# Designing a minibinder against Plasmodium falciparum P230

The target is a 6-Cys domain of gametocyte surface protein P230 from Plasmodium falciparum.

Target sequence: IIHGCDFLYLENQTNDAISNNNNNSYSIFTHNKNTENNLICDISLIPKTVIGIKCPNKKLNPQTCFDEVYYVKQEDVPSKTITADKYNTFSKDKIGNILKNAISINNPDEKDNTYTYLILPEKFEEELIDTKKVLACTCDNKYIIHMKIEKSTMDKIKIDEK

Starting binder: MSEEDREIFKELLEEIEEEIGINKDDPKIVEILKILKEQVELHAKEGSDEAHIFKQIFKNLIKKIN

Co-folded model of the target and the binder:
């Protein structure tokens, strides 16, 4: 299972808290739902992995996410109050300026081109770890992916399994 | 995991290894291809249903580095 944000799955969940959503009970992504805001998907980035986003109506912001992302202080995008439209007030940045050697795959399968992927590099620059900043994109003017680089997550997971 | 997925994973790993050989003189491309190879190996070992996704990721990666 690929780490990522399946916003089609979240879309089916947000409209009915008690509904049994059998149409989307299976997702190819695993993600942590933000407990303060159910429109936010939180991802802790792990080197040498692939993450993804499924955006049902293909309206990513930045349009070329993950090639461009918002890289912002967590205090400027508080979970309780942030909305997708607020990201238009921030500056875009190229992923390569933040995560050296990360590769965004923006146009996968034409039949289901709602997916975008990010291949994460072998290591992250030390100054990026636990910075109190997030890499962010939005989906369909509603959903938000927040990507963080957290030392605690990397310490818990043995990545080198050869 | 379906038999089809198993075949796709096997063919994909062979193709990634060939591409590593083709690009052996470019360490940035080799690093990326090895990362993808390791992810494909992990998901194949776990018996996951995602073979078509990794095939598409590889196809688009090759377009991007060419």
């Amino acid at each position: 299972i690929i780490h990522g944000c399946d916003f089609l799955y979240l879309e089916n969940q947000t409209n009915d808290a008690i509904s049994n959503n059998n149409n989307n009970s299976y997702s190819i992504f695993t993600h942590n739902k933000n407990t303060e805001n159910n429109l936010i998907c939180d991802i802790s980035l792990i080197p040498k992995t692939v993450i993804g986003i499924k955006c049902p109506n293909k309206k990513l912001n930045p349009q070329t996410c993950f090639d461009e992302v918002y890289y912002v202080k967590q205090e400027d995008v508080p979970s309780k109050t942030i909305t997708a439209d607020k990201y238009n007030t921030f500056s875009k940045d190229k992923i390569g300026n933040i995560l050296k050697n990360a590769i965004s795959i923006n146009n996968p399968d034409e039949k289901d081109n709602t997916y975008t992927y990010l291949i994460l590099p072998e290591k992250f620059e030390e100054e990026l770890i636990d910075t109190k900043k997030v890499l962010a994109c939005t989906c369909d003017n509603k959903y938000i992916i927040h990507m963080k680089i957290e030392k605690s997550t990397m310490d818990k997971i043995k990545i080198d399994e050869k | 995991m379906s038999e089809e997925d198993r075949e796709i994973f096997k063919e994909l790993l062979e193709e990634i290894e060939e591409e590593i050989g083709i690009n052996k003189d470019d360490p940035k491309i080799v690093e990326i291809l090895k990362i993808l190879k390791e992810q494909v190996e992990l998901h194949a070992k776990e018996g996951s249903d995602e073979a078509h996704i990794f095939k598409q990721i590889f196809k688009n990666l090759i377009k991007k580095i060419n």

Every structure and binding outcome here comes from computation rather than measurement.

## Helix 2 and its neighbors

Trial 1. Is binding lost with the binder swaps I32L+E38W+H43Y?

Prediction: Yes, modelled binding declines, so the starting design remains the reference, the design to beat. On helix 2, L32 keeps target I103 but loses I119. W38 rests against target K48, and Y43 extends its position's backbone hydrogen bonding from target I1 to I2. Despite new polar contacts on helix 3, binder I35 also loses target I119, and binder E31 and Q39 lose hydrogen bonds. These losses may outweigh the gains.

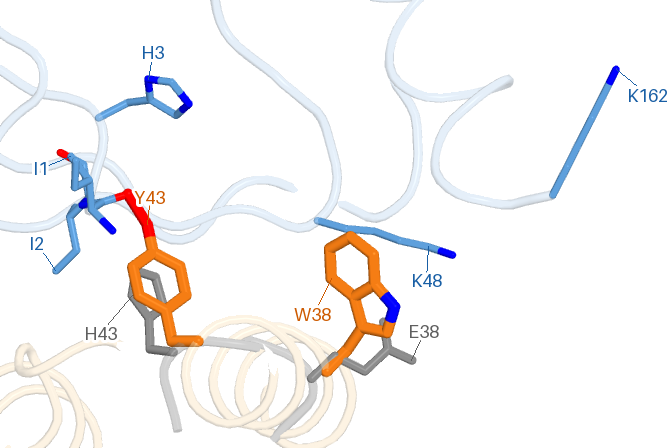
H43Y and E38W near target I1, I2 and K48, with old side chains gray, new ones orange and target residues blue. In every panel, a dashed line is a polar contact in that particular model; the text follows the consensus of the predictions, so the two can differ.

Trial 2. Does the E31Y+I35E+I57E variant retain less affinity than the reference?

Prediction: Yes, it is expected to retain far less, and is dropped. In the reference, binder E31 hydrogen-bonds to the backbone of target E122, I35 lies against target K48, I119 and P121, and I57 meets target Y117. The variant cannot be placed reliably. Putting charges against largely nonpolar surfaces is a plausible cause, though no swap is tested alone.

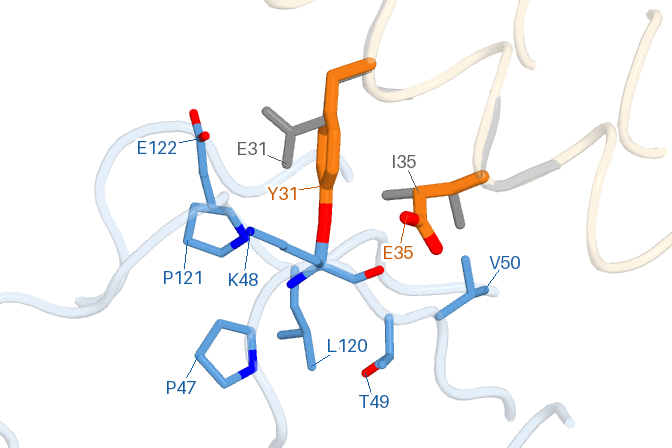
E31Y and I35E near target K48, P121 and E122, with the old binder laid onto the new pose.

## Around the target's I105 to D109 stretch

Trial 3. Does the Q56D variant bind more tightly than the reference?

Prediction: Yes, slightly more tightly in the model, and it becomes the reference. On helix 3, Q56 only grazes target N107, whereas the shorter D56 settles against target D109. The closer fit may just offset bringing two negative charges together.

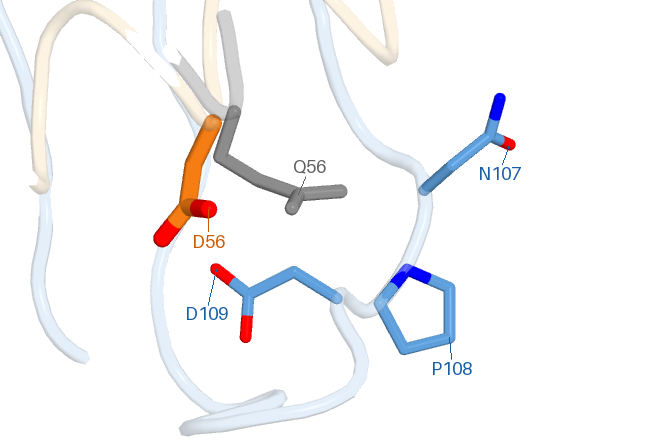
Q56D beside target N107, P108 and D109.

Trial 4. Should I expect D56N to leave binding intact, or change it?

Prediction: Expect it to stay intact; the reference keeps D56. Neutral N56 removes the like-charge pairing and touches target P108 as well as D109. Other contacts shift both ways, with binder Q39 and E50 losing hydrogen bonds to the target backbone, which may cancel any benefit.

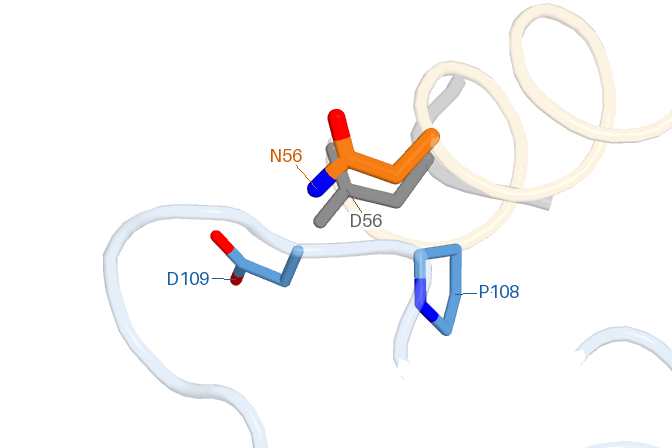
D56N beside target P108 and D109.

Trial 5. Does K28N+Q39T+N60Y leave binding better or worse than the reference?

Prediction: Far worse, as computed, and the swaps are discarded. Beforehand, binder K28 brushes target N101, Q39 hydrogen-bonds to the backbone of target K48, and N60 contacts target I105 and N107. Afterwards no trustworthy pose emerges. Threonine may be too short for that bond, or tyrosine too bulky at position 60.

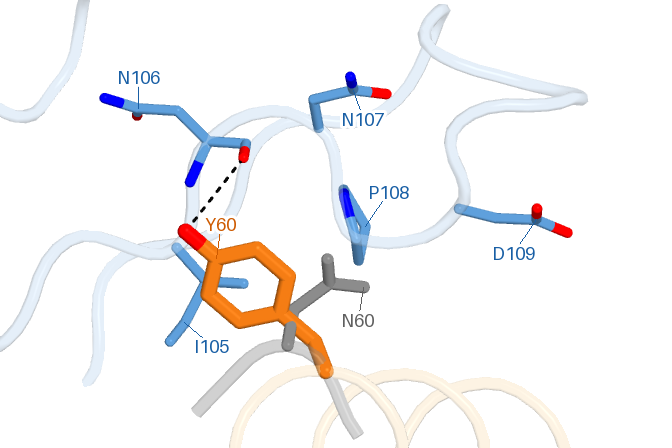
N60Y near target I105, N107 and P108.

Trial 6. Is binding lost with N60G?

Prediction: No, predicted binding improves, and G60 joins the reference. Glycine gives up the asparagine's packing against target I105 and N107, only skimming I105 and P108. Meanwhile binder D56 gains target P108, and binder L61 gains target I103. Removing the side chain may let helix 3 seat more snugly.

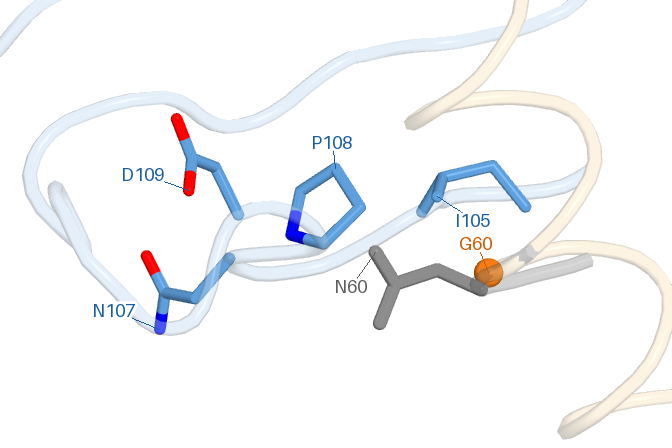
N60G near target I105, N107 and P108.

## The target's N-terminal end and hydrophobic strands

Trial 7. Does the H43N variant retain less affinity than the reference?

Prediction: No, its computed affinity is about the same, and H43 stays. On helix 2, N43 preserves the hydrogen bond to the backbone of target I1 but not the ring's packing there, suggesting that this packing adds little.

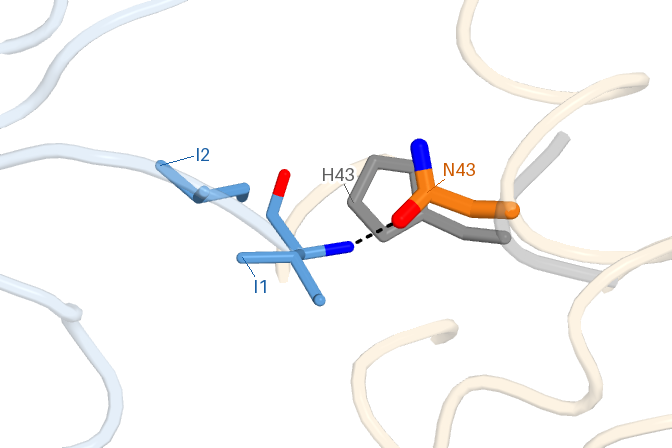
H43N beside target I1 and I2.

Trial 8. Does the H43R+L61F variant bind more tightly than the reference?

Prediction: Yes, it is predicted to bind more tightly, and both swaps carry forward. R43 keeps the bond to target I1, while F61 on helix 3 covers target I103 and I105 as leucine does. Binder L36 newly reaches target I119. Fuller hydrophobic packing could explain the gain, but neither swap can be credited alone.

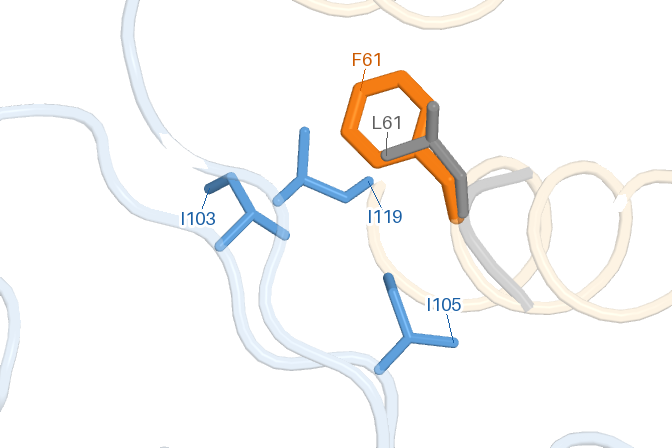
L61F near target I103, I105 and I119.

Trial 9. Should I expect I35V+R43N+K45A to leave binding intact, or change it?

Prediction: Expect it to stay intact, so the reference stands. The smaller V35 keeps target K48 and trades P121 for I119, while N43 still bonds to target I1. Binder position 45 makes no lasting contact as either lysine or alanine. Helix 2 seems to exchange contacts of similar worth.

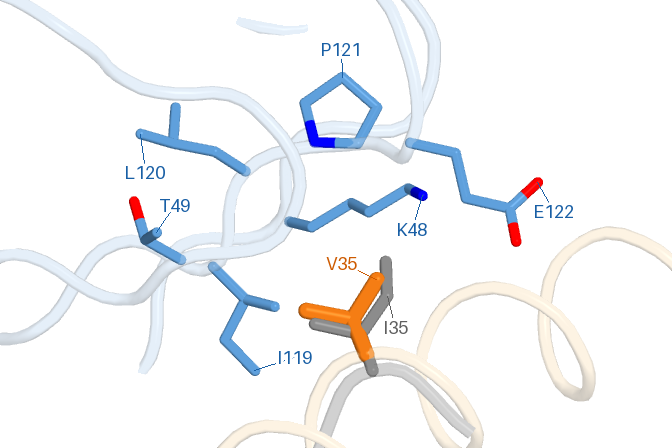
I35V near target K48, I119 and P121.

## Contacts with the target's loops

Trial 10. With G60, R43 and F61 now in the binder, does D56N leave binding better or worse?

Prediction: Neither; modelled binding looks about equal, and D56 stays. Both side chains touch target P108 and D109. The amide removes the like charge, but E50 in the binder's loop loses its hydrogen bonds to target I1 and I2, perhaps offsetting that relief.

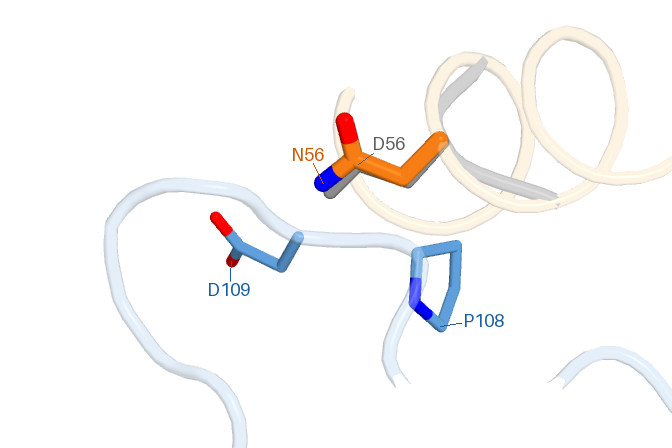
D56N next to target P108 and D109.

Trial 11. Is binding lost with I35V+E50T?

Prediction: No, it is predicted to be preserved, and the reference is unchanged. T50 still touches target I1 but lacks the glutamate's bonds to the I1 and I2 backbone, and binder R43 loses its bond too. V35 again shifts from target P121 to I119, and binder K28 and E31 engage target N101, possibly compensating.

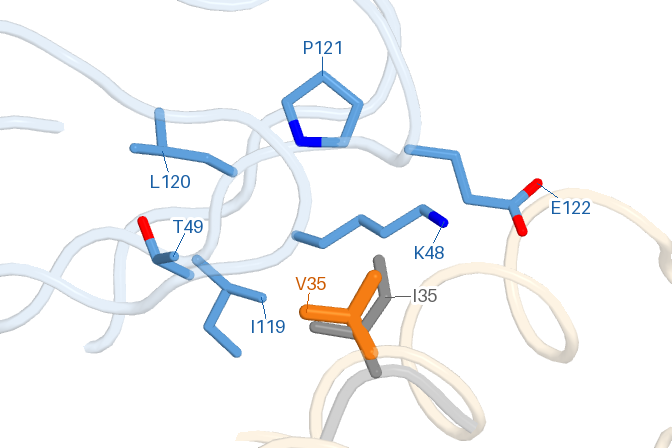
I35V with target K48, I119 and P121.

Trial 12. Does the K64H variant retain less affinity than the reference?

Prediction: Yes, its predicted affinity is far lower, so K64 stays. On helix 3, this lysine forms a salt bridge with target D67, hydrogen-bonds to the S104 backbone and lies along I103. The shorter, mostly uncharged histidine keeps only the I103 contact. Losing those polar links most likely explains the drop.

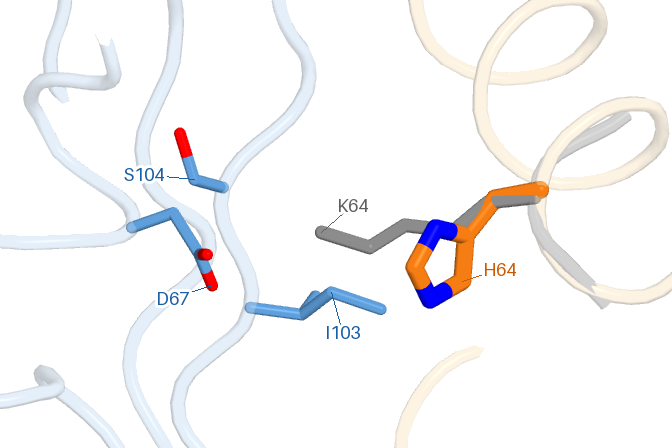
K64H near target D67, I103 and S104.

## Both helices across the target's face

Trial 13. Does the I35V+D56N+F61L variant bind more tightly than the reference?

Prediction: Yes, slightly more tightly by computation, and it becomes the reference. V35 trades target P121 for I119, N56 keeps target P108 and D109 without the like charge, and the restored L61 still covers target I103 and I105. Binder K28 and E31 gain target N101. Earlier V35 and N56 variants only tie, and the contacts do not clearly explain why this combination edges ahead.

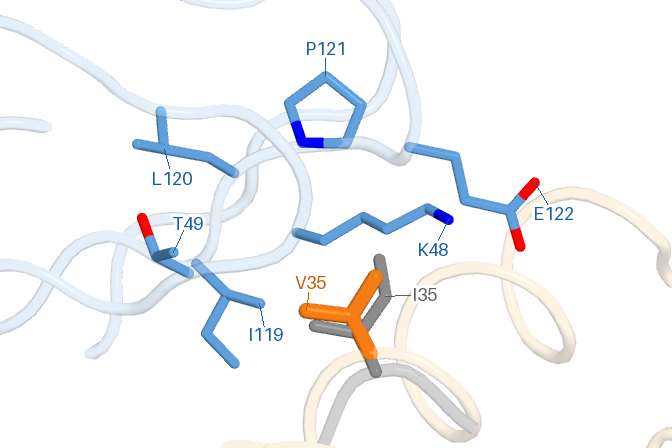
I35V beside target K48, I119 and P121.

Trial 14. Should I expect K34R+R43N to leave binding intact, or change it?

Prediction: Expect it to stay intact; neither swap is kept. On helix 2, K34 has no stable partner, whereas R34 forms a salt bridge with target E122. N43 maintains the bond to target I1, though binder E50 loses its own. The new bridge may add little, or merely balance that loss.

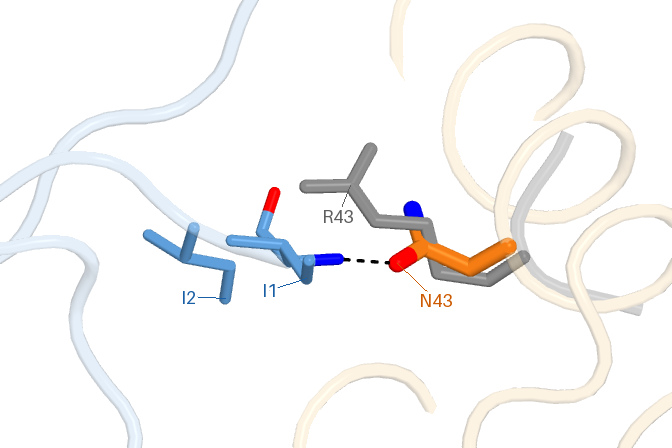
R43N beside target I1 and I2.

## The whole interface

The best design comes from trial 13. It differs from the start by I35V+H43R+Q56N+N60G and is predicted to bind far better, with a confidently modelled interface.

Final binder: MSEEDREIFKELLEEIEEEIGINKDDPKIVEILKVLKEQVELRAKEGSDEAHIFKNIFKGLIKKIN

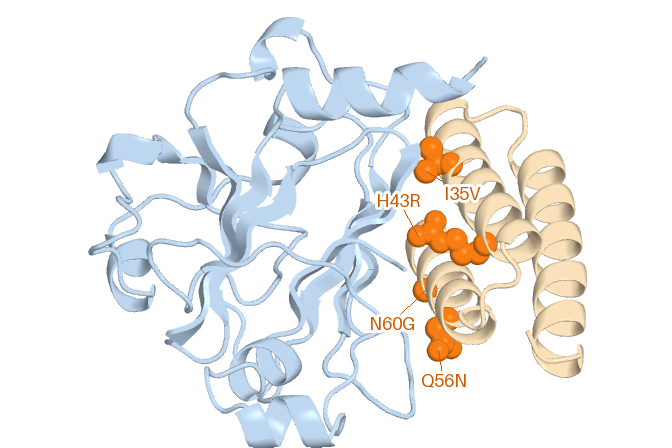
The final complex, with the target pale blue, the binder pale orange and side chains that differ from the start as orange spheres.

The predictions favor a hydrophobic center, with binder I32, V35, I53, I57 and L61 covering target I103, I105, Y117 and I119. Isoleucine or valine suits position 35, and leucine or phenylalanine suits 61.

Around that center, they favor lysine at binder position 64, reaching target D67 and S104, and glycine over asparagine at 60. Single swaps support both. Position 56 suits a short aspartate or asparagine, while 43 accepts histidine, asparagine or arginine as a partner for the target I1 backbone.

Avoid histidine at 64. Glutamate at 35 and 57, tyrosine at 60 and replacement of binder E31 or Q39 also look risky, although each appears only alongside other swaps.